The target is an SprT-like domain-containing protein from Candidatus Falkowbacteria, possibly just one domain of it: MPQINTQQIESHEIIVQNICNYACRILKYPNLKIKIMRRREAVKRGRGYIMGHTKIGGNIITLDIYTARLRKPKKISSILSVLAHEIAHHQKPPYRQWYLGRWIVRQHFPRFYKQVTKNLEKMKDNEMIGKYFK

The starting binder is a nanobody: QVQLVEYGGGSVQAGGYLRLSCVASGSHSEIYVMGWYRQAPGKERELVASIIEGGFAFYADSVKGRFTISRDNAKNTVYLQMNSLKPEDTAVYYCAAITEDDPDRIYWGQGTQVTVSS

Co-folded model of the target and the binder:
């Protein structure tokens, strides 16, 4: 059979759940809950592919751990990179700014991206999960 | 190949405790993840707790604070201490392992019955 078998899917989900929960603890956010998108939760075609998301003020980070089209298990390093980004939203939350005559919401700004880099560096320096970035 | 054998199942009254163990044997590389799953009649198998190399544990929300997973790497054994048992914990409990050299494969034990009566 040229497809990913059930054990491979279950193994991927077990490993990702453990590693992502551990990464949250390393980054001092152990109360964040990681929800993984199931393989059947295919990404909408065309645009709006959501590799991960979180709600401000909430404690849930949802991650797509499968590739967009073929729904194959994603590399752990790719999942951790998305997680580093999503945790940064809790560390450097969006703010409102008056710009050109209107209120806008800034979600991705220089200090946010610096925080993403810090998160990635901590993950890469960690003995257990840093191996996924090599 | 890895063989997993569960021990410690049985019947207990609500509020009681049980300790499960699972011994891994066979020719294998390092065991990366060990864990416990359970399946009640008519329900899908669900993760209860898992522990990765280095000793970090993950728990399902339904068992947090009541169950504790631990492993003894020298004995290739994983334990599940189950406290404050409830009738809804009644299930067949399966040991699972994932090795570093074949992370796409899950090895399963035969299962051990846990029955919690009111």
């Amino acid at each position: 059979m040229p497809q990913i078998n059930t054990q491979q899917i279950e193994s991927h989900e077990i490993i990702v759940q453990n590693i992502c929960n551990y990464a949250c603890r390393i980054l001092k956010y152990p109360n964040l809950k990681i929800k993984i998108m199931r393989r059947r939760e295919a990404v909408k075609r065309g645009r709006g592919y959501i590799m991960g998301h979180t709600k401000i003020g909430g404690n849930i980070i949802t991650l797509d751990i499968y590739t967009a089209r073929l729904r194959k298990p994603k590399k752990i390093s790719s999942i951790l990179s998305v997680l580093a980004h999503e945790i940064a939203h809790h560390q450097k939350p969006p703010y409102r700014q008056w710009y050109l005559g209107r209120w806008i919401v800034r979600q991705h700004f220089p200090r946010f991206y610096k925080q993403v880099t810090k998160n990635l560096e901590k993950m890469k320096d960690n003995e257990m999960i840093g191996k996924y970035f090599k | 190949q890895v063989q997993l054998v569960e021990y410690g199942g049985g019947s207990v009254q609500a509020g009681g405790y049980l300790r499960l163990s699972c011994v891994a044997s066979g020719s294998h590389s390092e065991i990366y993840v060990m864990g416990w799953y359970r399946q009640a009649p008519g329900k899908e198998r669900e993760l209860v707790a898992s522990i990765i190399e280095g000793g970090f544990a993950f728990y399902a929300d339904s068992v947090k604070g009541r169950f504790t997973i631990s492993r003894d790497n020298a004995k290739n054994t994983v334990y599940l201490q189950m406290n404050s048992l409830k009738p809804e914990d009644t299930a067949v409990y399966y040991c699972a392992a994932i090795t570093e050299d074949d992370p796409d494969r899950i090895y399963w034990g035969q299962g051990t019955q846990v029955t919690v009566s009111s």

The site is mostly helical. The binder's CDR3 meets the stretch from target Gln7 to Ile15, its CDR2 covers Gln17 to Arg25 and reaches Met128, and its CDR1 residue Tyr32 lies against Ile15, Lys131 and Tyr132. Residues are numbered sequentially along each chain, not by an antibody scheme. Every structure and binding outcome here is predicted, and none is measured.

Swap in F56Y and the binder ends up weaker in the prediction. Binder Phe56, in CDR2, rests against target Asn21, Tyr22 and Arg25. Tyrosine adds only a hydroxyl, which may be awkward to accommodate there, but the candidate has no reliable pose to confirm this. Phe56 stays.

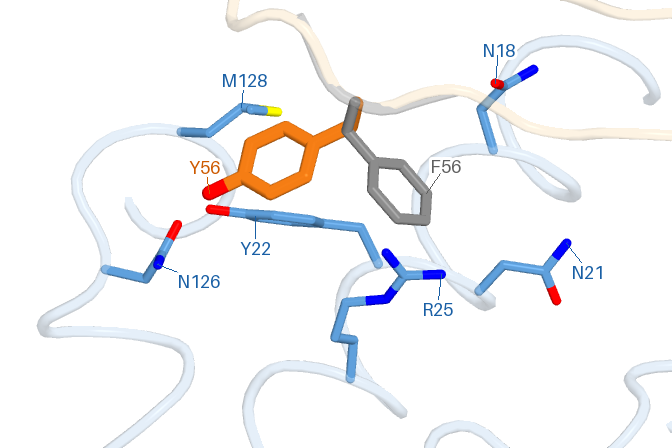
F56Y laid onto the earlier pose near target Asn21, Tyr22 and Arg25, with the old side chain gray, the new one orange and target residues blue. Each close-up shows one of several predicted models, with close polar atoms joined by dashes; only those that persist from model to model count as bonds in the text.

I52L makes the binder bind better, as modelled. In CDR2, Ile52 touches target Asn18 and Met128, and leucine keeps both while adding Tyr22. Moving the branch farther from the backbone probably helps it reach that ring. The backbone of binder Ala57 also gains a hydrogen bond to target Arg25, although a few contacts elsewhere lapse. This becomes the best design so far.

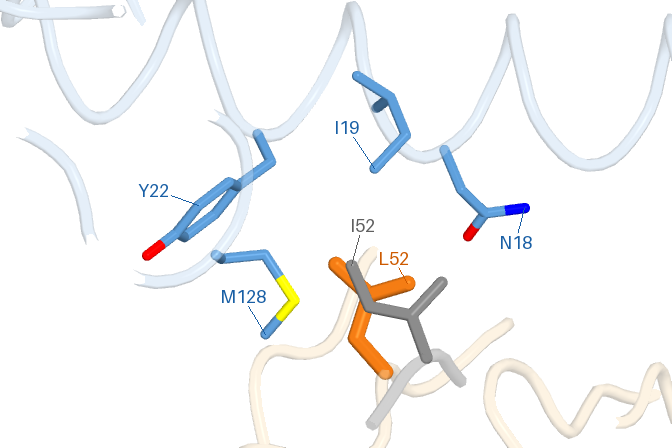
I52L among target Asn18, Ile19, Tyr22 and Met128.

L52I+G54I+A57I+I106E is likely a large setback, and no dependable pose emerges. It undoes the leucine, adds bulk at CDR2 residues Gly54 and Ala57, near target Met128 and Arg25 respectively, and makes Ile106 in CDR3 acidic. Glutamate there could be repelled by target Glu10 and is a poor partner for Ile14, but the blame cannot be assigned to one mutation.

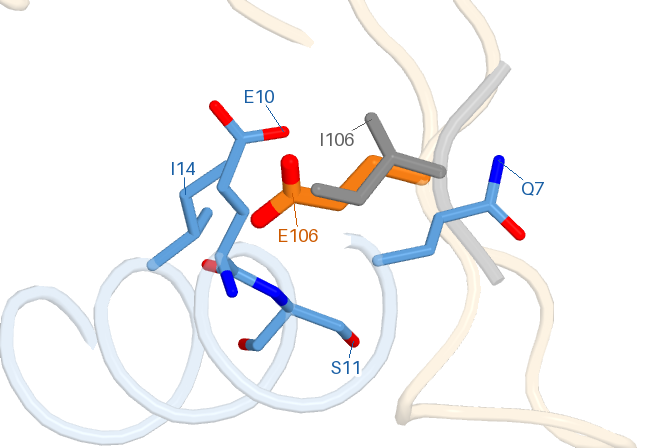
I106E laid onto the earlier pose beside target Gln7, Glu10, Ser11 and Ile14.

With Y32D+L52F+F56P, predicted binding goes down sharply and the pose becomes uncertain. Binder Tyr32 lies against target Ile19, Met128 and Lys131 and hydrogen-bonds to Tyr132, a span that aspartate can hardly cover. Proline removes the ring next to target Tyr22 and Arg25 and constrains the CDR2 backbone. Either could hide whatever the larger Phe52 does.

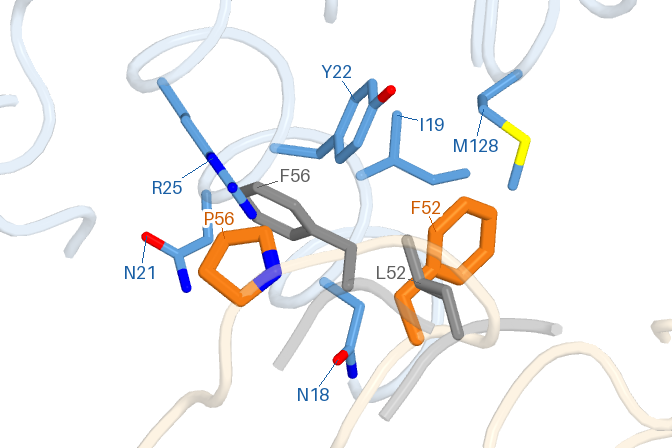
L52F and F56P near target Asn18, Tyr22, Arg25 and Met128.

Swap in I98L and the modelled binder ends up far weaker, without a trustworthy pose. Ile98, in CDR3, sits against target Ser11, Ile14 and Ile15. Leucine is similarly hydrophobic and the same size, so the loss suggests that shape matters in the present arrangement of the loops.

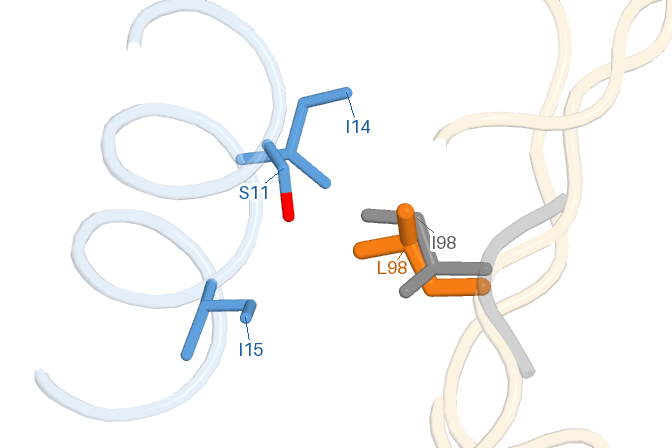
I98L beside target Ser11, Ile14 and Ile15.

V33A+I98T+P103Q makes predicted binding much worse, again leaving the pose unresolved. Binder Val33, in CDR1, only grazes target Ile14 and Asn18. Threonine at 98 brings a hydroxyl to the target's two isoleucines, and losing Pro103 may loosen the part of CDR3 whose backbone hydrogen-bonds to target Ser11. These effects are not separated.

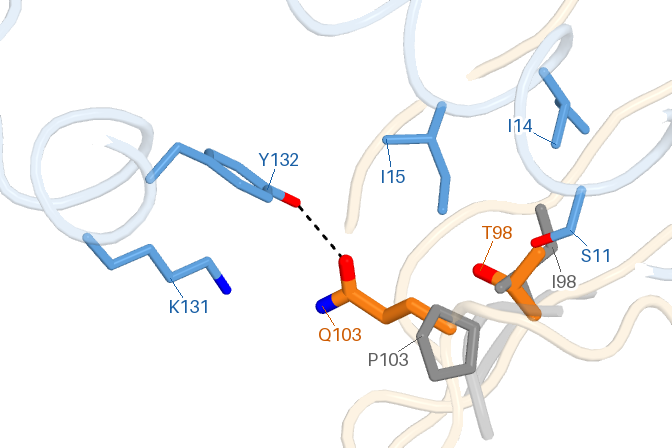
I98T and P103Q with target Ser11, Ile14, Ile15, Lys131 and Tyr132.

I106F is likely a major setback. Binder Ile106 fits against target Glu10, Ser11 and Ile14, while its backbone hydrogen-bonds to Gln7. A phenyl ring may be too large for this spot on the helix, though the candidate cannot be placed well enough to show a clash.

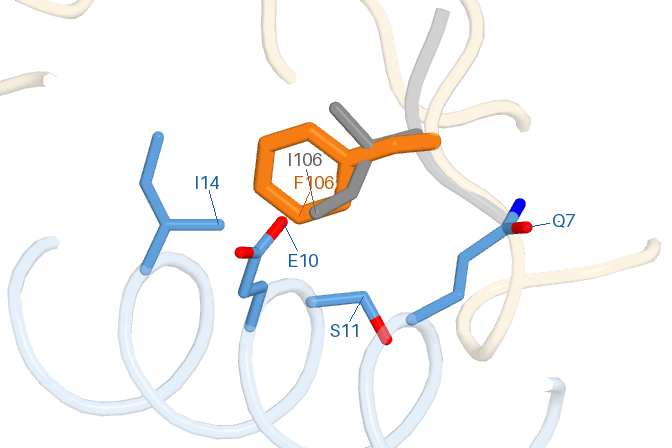
I106F near target Gln7, Glu10, Ser11 and Ile14.

With I106A, computed binding goes down. Alanine gives up target Glu10 and Ile14 and touches just Ser11, to which its backbone hydrogen bond also moves. Binder Glu100 gains a salt bridge with target Lys131, but Leu52 loses target Asn18 and Ala57 loses its bond to Arg25. The small side chain permits a pose, yet apparently costs more than it returns in this design.

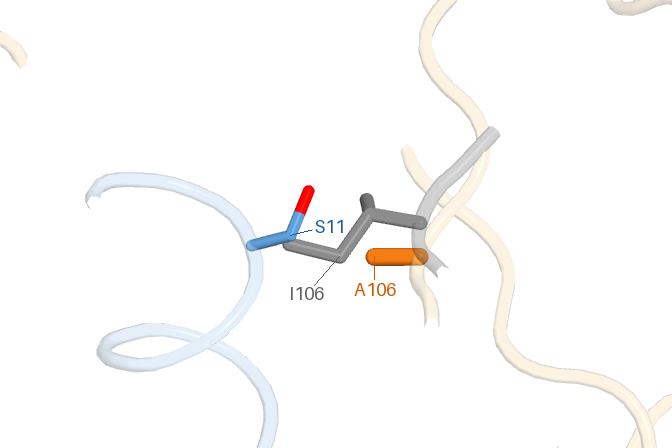
I106A beside target Ser11, with the old binder laid onto the new pose.

Swap in I106Y and the binder is expected to end up much weaker. As with phenylalanine, no convincing pose replaces the isoleucine's contacts with target Glu10, Ser11 and Ile14. The hydroxyl offers no rescue, which supports the idea that an aromatic ring is too bulky here.

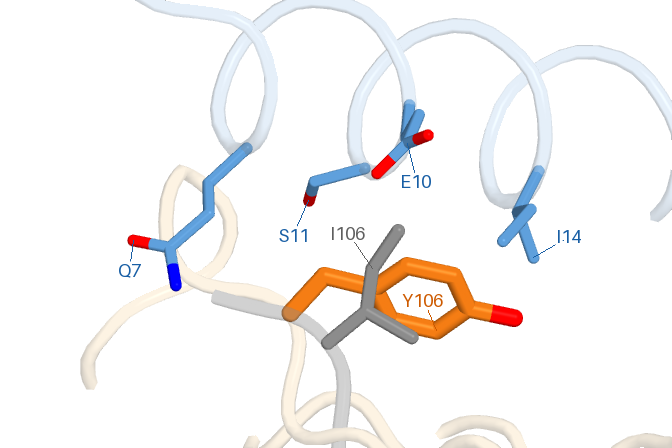
I106Y near target Gln7, Glu10, Ser11 and Ile14.

G54D makes the binder bind better in the prediction. Binder Gly54 merely brushes target Met128, whereas aspartate forms a salt bridge with Arg25, a plausible source of the gain. The pose also shifts. Binder Tyr32 trades target Lys131 and its bond to Tyr132 for contact with Tyr22, and framework Tyr37 takes over from Ser50 in hydrogen-bonding to target Asn18. The best design so far now carries I52L+G54D.

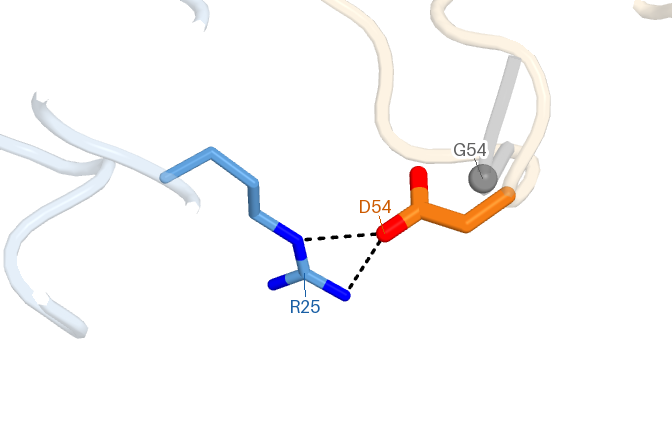
G54D beside target Arg25, with the old binder laid onto the new pose.

L52F+I98L+I106A is likely an improvement, and the pose moves again. At binder position 52, leucine's contacts with target Tyr22 and Arg25 give way to phenylalanine's with Asn18 and Tyr22. Leu98 keeps target Ile15 and Asn18, while Ala106 lets go of Ile14 and Ile15 and bonds to Ser11 through its backbone. Binder Ser50 regains its bond to Asn18, and Asp54 now hydrogen-bonds to Tyr22.

I98L and I106A each lowered predicted binding alone before Asp54 arrived, so their effect seems to depend on their neighbours and the pose. All three mutations are carried forward, with none credited individually.

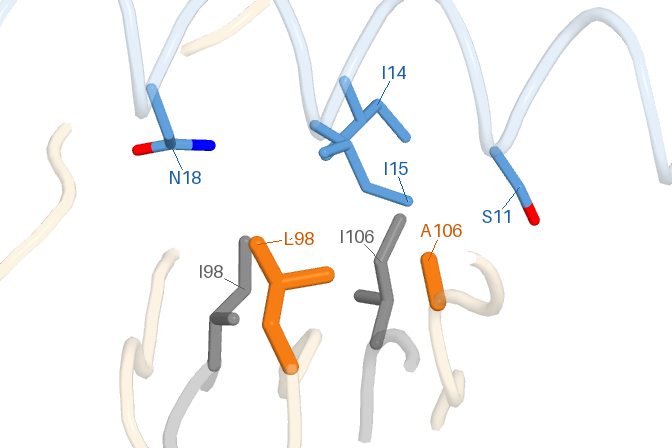
I106A and I98L along target Ser11, Ile14, Ile15 and Asn18.

With D104N, predicted binding stays put. Binder Asp104, in CDR3, by now only skims target Ser11 and Ile15. Asparagine adds faint contact with Ile76 and Tyr132, and the charge appears to matter little in such a loosely engaged position. The mutation is not adopted here.

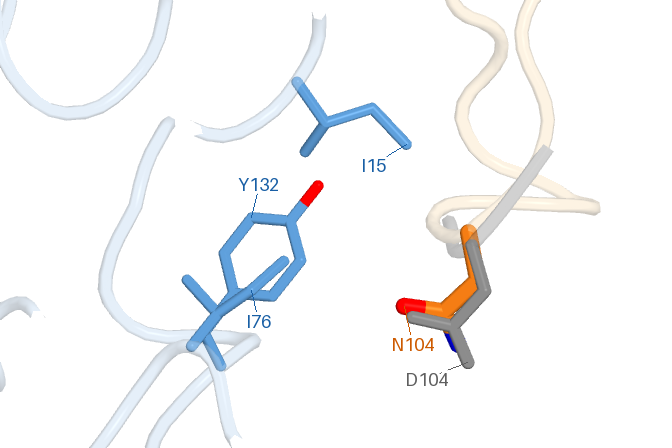
D104N near target Ile15, Ile76 and Tyr132.

Swap in Y32V+F52W+D54F+F58S and the modelled binder ends up far weaker, with no credible pose. The candidate removes the Tyr32 ring from target Ile19 and Lys131, and the CDR2 ring of Phe58 from Asn21. It also enlarges both 52 and 54 beside target Tyr22, sacrificing the aspartate's hydrogen bond. Lost contact and crowding could both contribute.

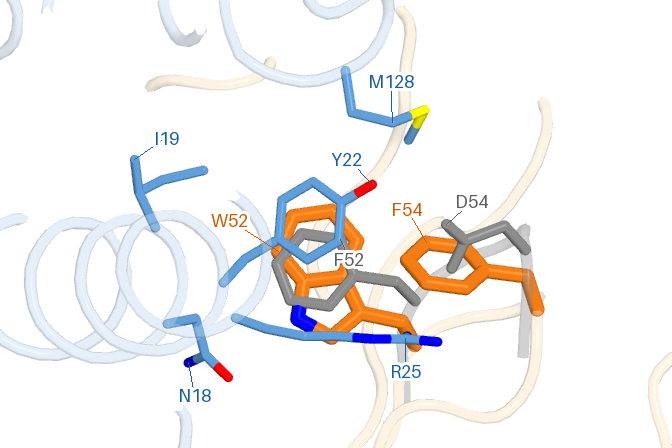
F52W and D54F around target Asn18, Ile19, Tyr22, Arg25 and Met128.

R105Y makes no real difference to computed binding. Binder Arg105, in CDR3, has only glancing contact with target Ser11 and Ile15. Tyrosine lies against Gln7 and hydrogen-bonds to it, but these new contacts at the edge of the site bring no clear gain. Arg105 stays for now.

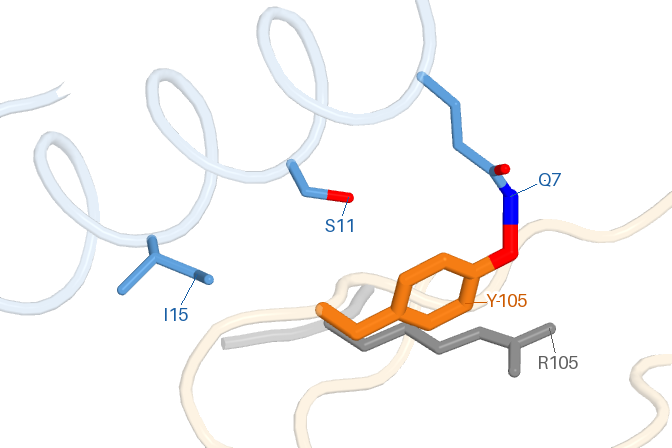
R105Y with target Gln7, Ser11 and Ile15.

F52L+F56Y+R105L is likely a severe setback. Binder Leu52 holds target Tyr22 but loses Asn18, and Tyr56 holds Arg25 but loses Tyr22. Binder Asp54 also comes away from Tyr22 and Met128, while Leu105 is as marginal as the arginine. This points to a weakened CDR2 grip around Tyr22, consistent with the earlier F56Y result, though no mutation is isolated.

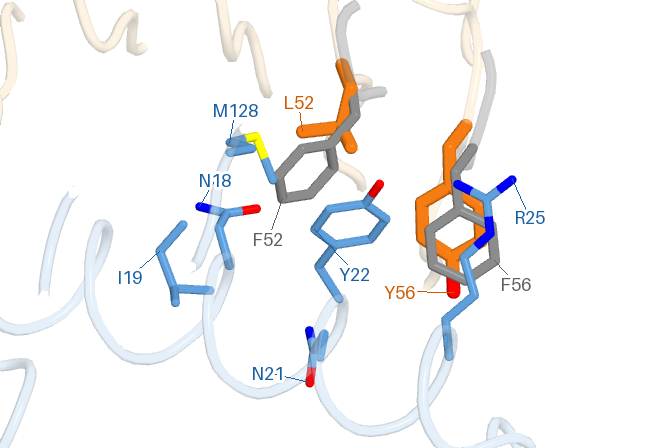
F52L and F56Y around target Asn18, Asn21, Tyr22, Arg25 and Met128.

With F56V+L98V+D104N+R105Y, predicted binding goes up. Binder Val56 still reaches target Tyr22 and Arg25, so a ring is not essential there. Val98 keeps Ile15 and drops Asn18, Asn104 remains peripheral, and Tyr105 leans on Gln7. Elsewhere, binder Phe52 gains target Ile19, Tyr32 gains Tyr132, and the Ala57 backbone bonds to Arg25 again.

The smaller valines may let the binder settle closer. D104N and R105Y were each neutral alone, but that does not exclude a part in the combination. All four enter the best design so far.

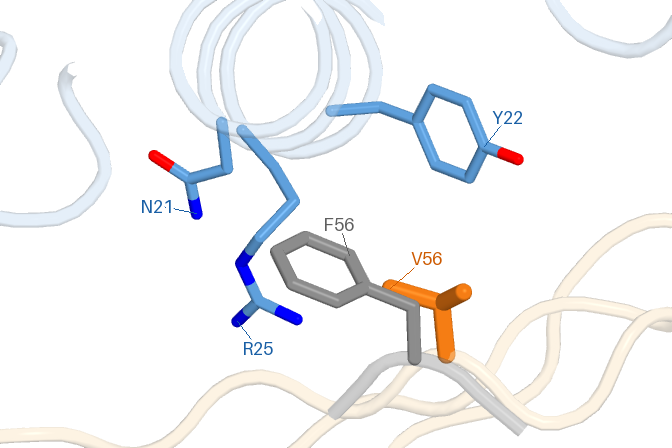
F56V beside target Asn21, Tyr22 and Arg25.

Swap in F52V and the binder is predicted to end up far weaker, with its pose in doubt. Binder Phe52 spans target Asn18, Ile19 and Tyr22, and valine is probably too short to do so. Like the earlier advantage of leucine over isoleucine, this suggests a need for hydrophobic bulk farther from the backbone. Phe52 stays.

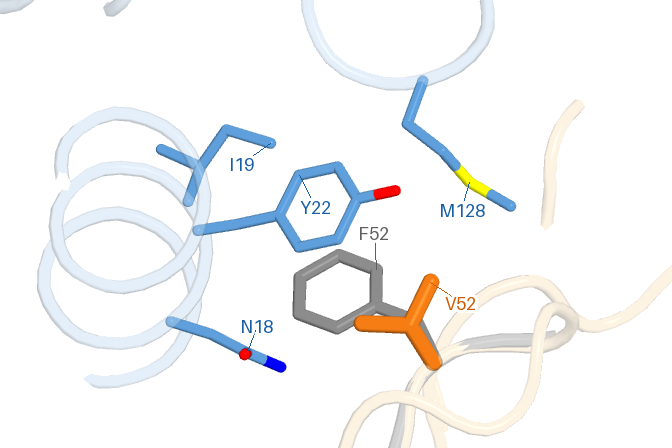
F52V among target Asn18, Ile19, Tyr22 and Met128.

The best design overall carries I52F+G54D+F56V+I98V+D104N+R105Y+I106A relative to the start. It is predicted to bind far better, with a confidently modelled interface: QVQLVEYGGGSVQAGGYLRLSCVASGSHSEIYVMGWYRQAPGKERELVASIFEDGVAFYADSVKGRFTISRDNAKNTVYLQMNSLKPEDTAVYYCAAVTEDDPNYAYWGQGTQVTVSS

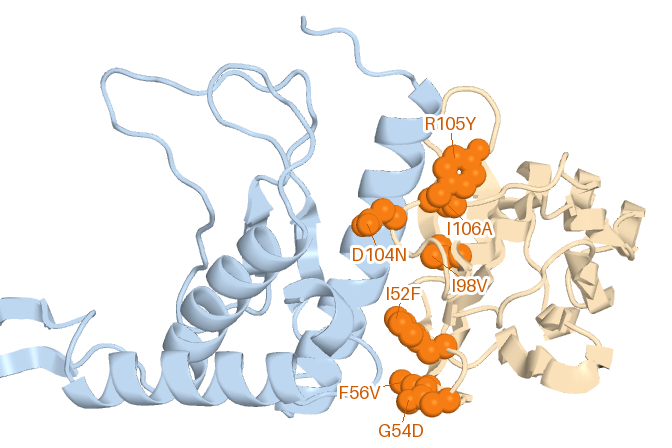
The whole final complex, with the target pale blue, the binder pale orange and the side chains that differ from the start as orange spheres.

The predictions favor a binder that follows the target helix from Gln7 to Arg25, with CDR2 closed around Tyr22. Binder position 52 suits a hydrophobic side chain with reach, best phenylalanine in the final setting, against target Asn18, Ile19 and Tyr22. Position 54 suits aspartate, which pairs with Arg25 or hydrogen-bonds to Tyr22 depending on the pose. Valine or phenylalanine at 56 covers Tyr22 and Arg25, supported by Phe58 and the Ala57 backbone.

Binder Tyr32 ties in target Ile19, Met128, Lys131 and Tyr132, and both candidates that replace it fare badly, though alongside other mutations. Tyr37 and Ser50 supply hydrogen bonds to target Asn18. The binder's Glu44, Asp61 and Glu100 form salt bridges with target Arg38, Lys33 and Lys131 respectively, although these binder positions are never varied.

In CDR3, the predictions favor aliphatic residues at 98 and 106, facing target Ser11, Ile14 and Ile15. Their best sizes depend on the rest of the design, ending here as valine and alanine, while 104 and 105 are more forgiving. The predictions argue against aromatic rings at 106, tyrosine at 56 and valine at 52, and against assuming that a mutation behaves the same way after the pose has shifted.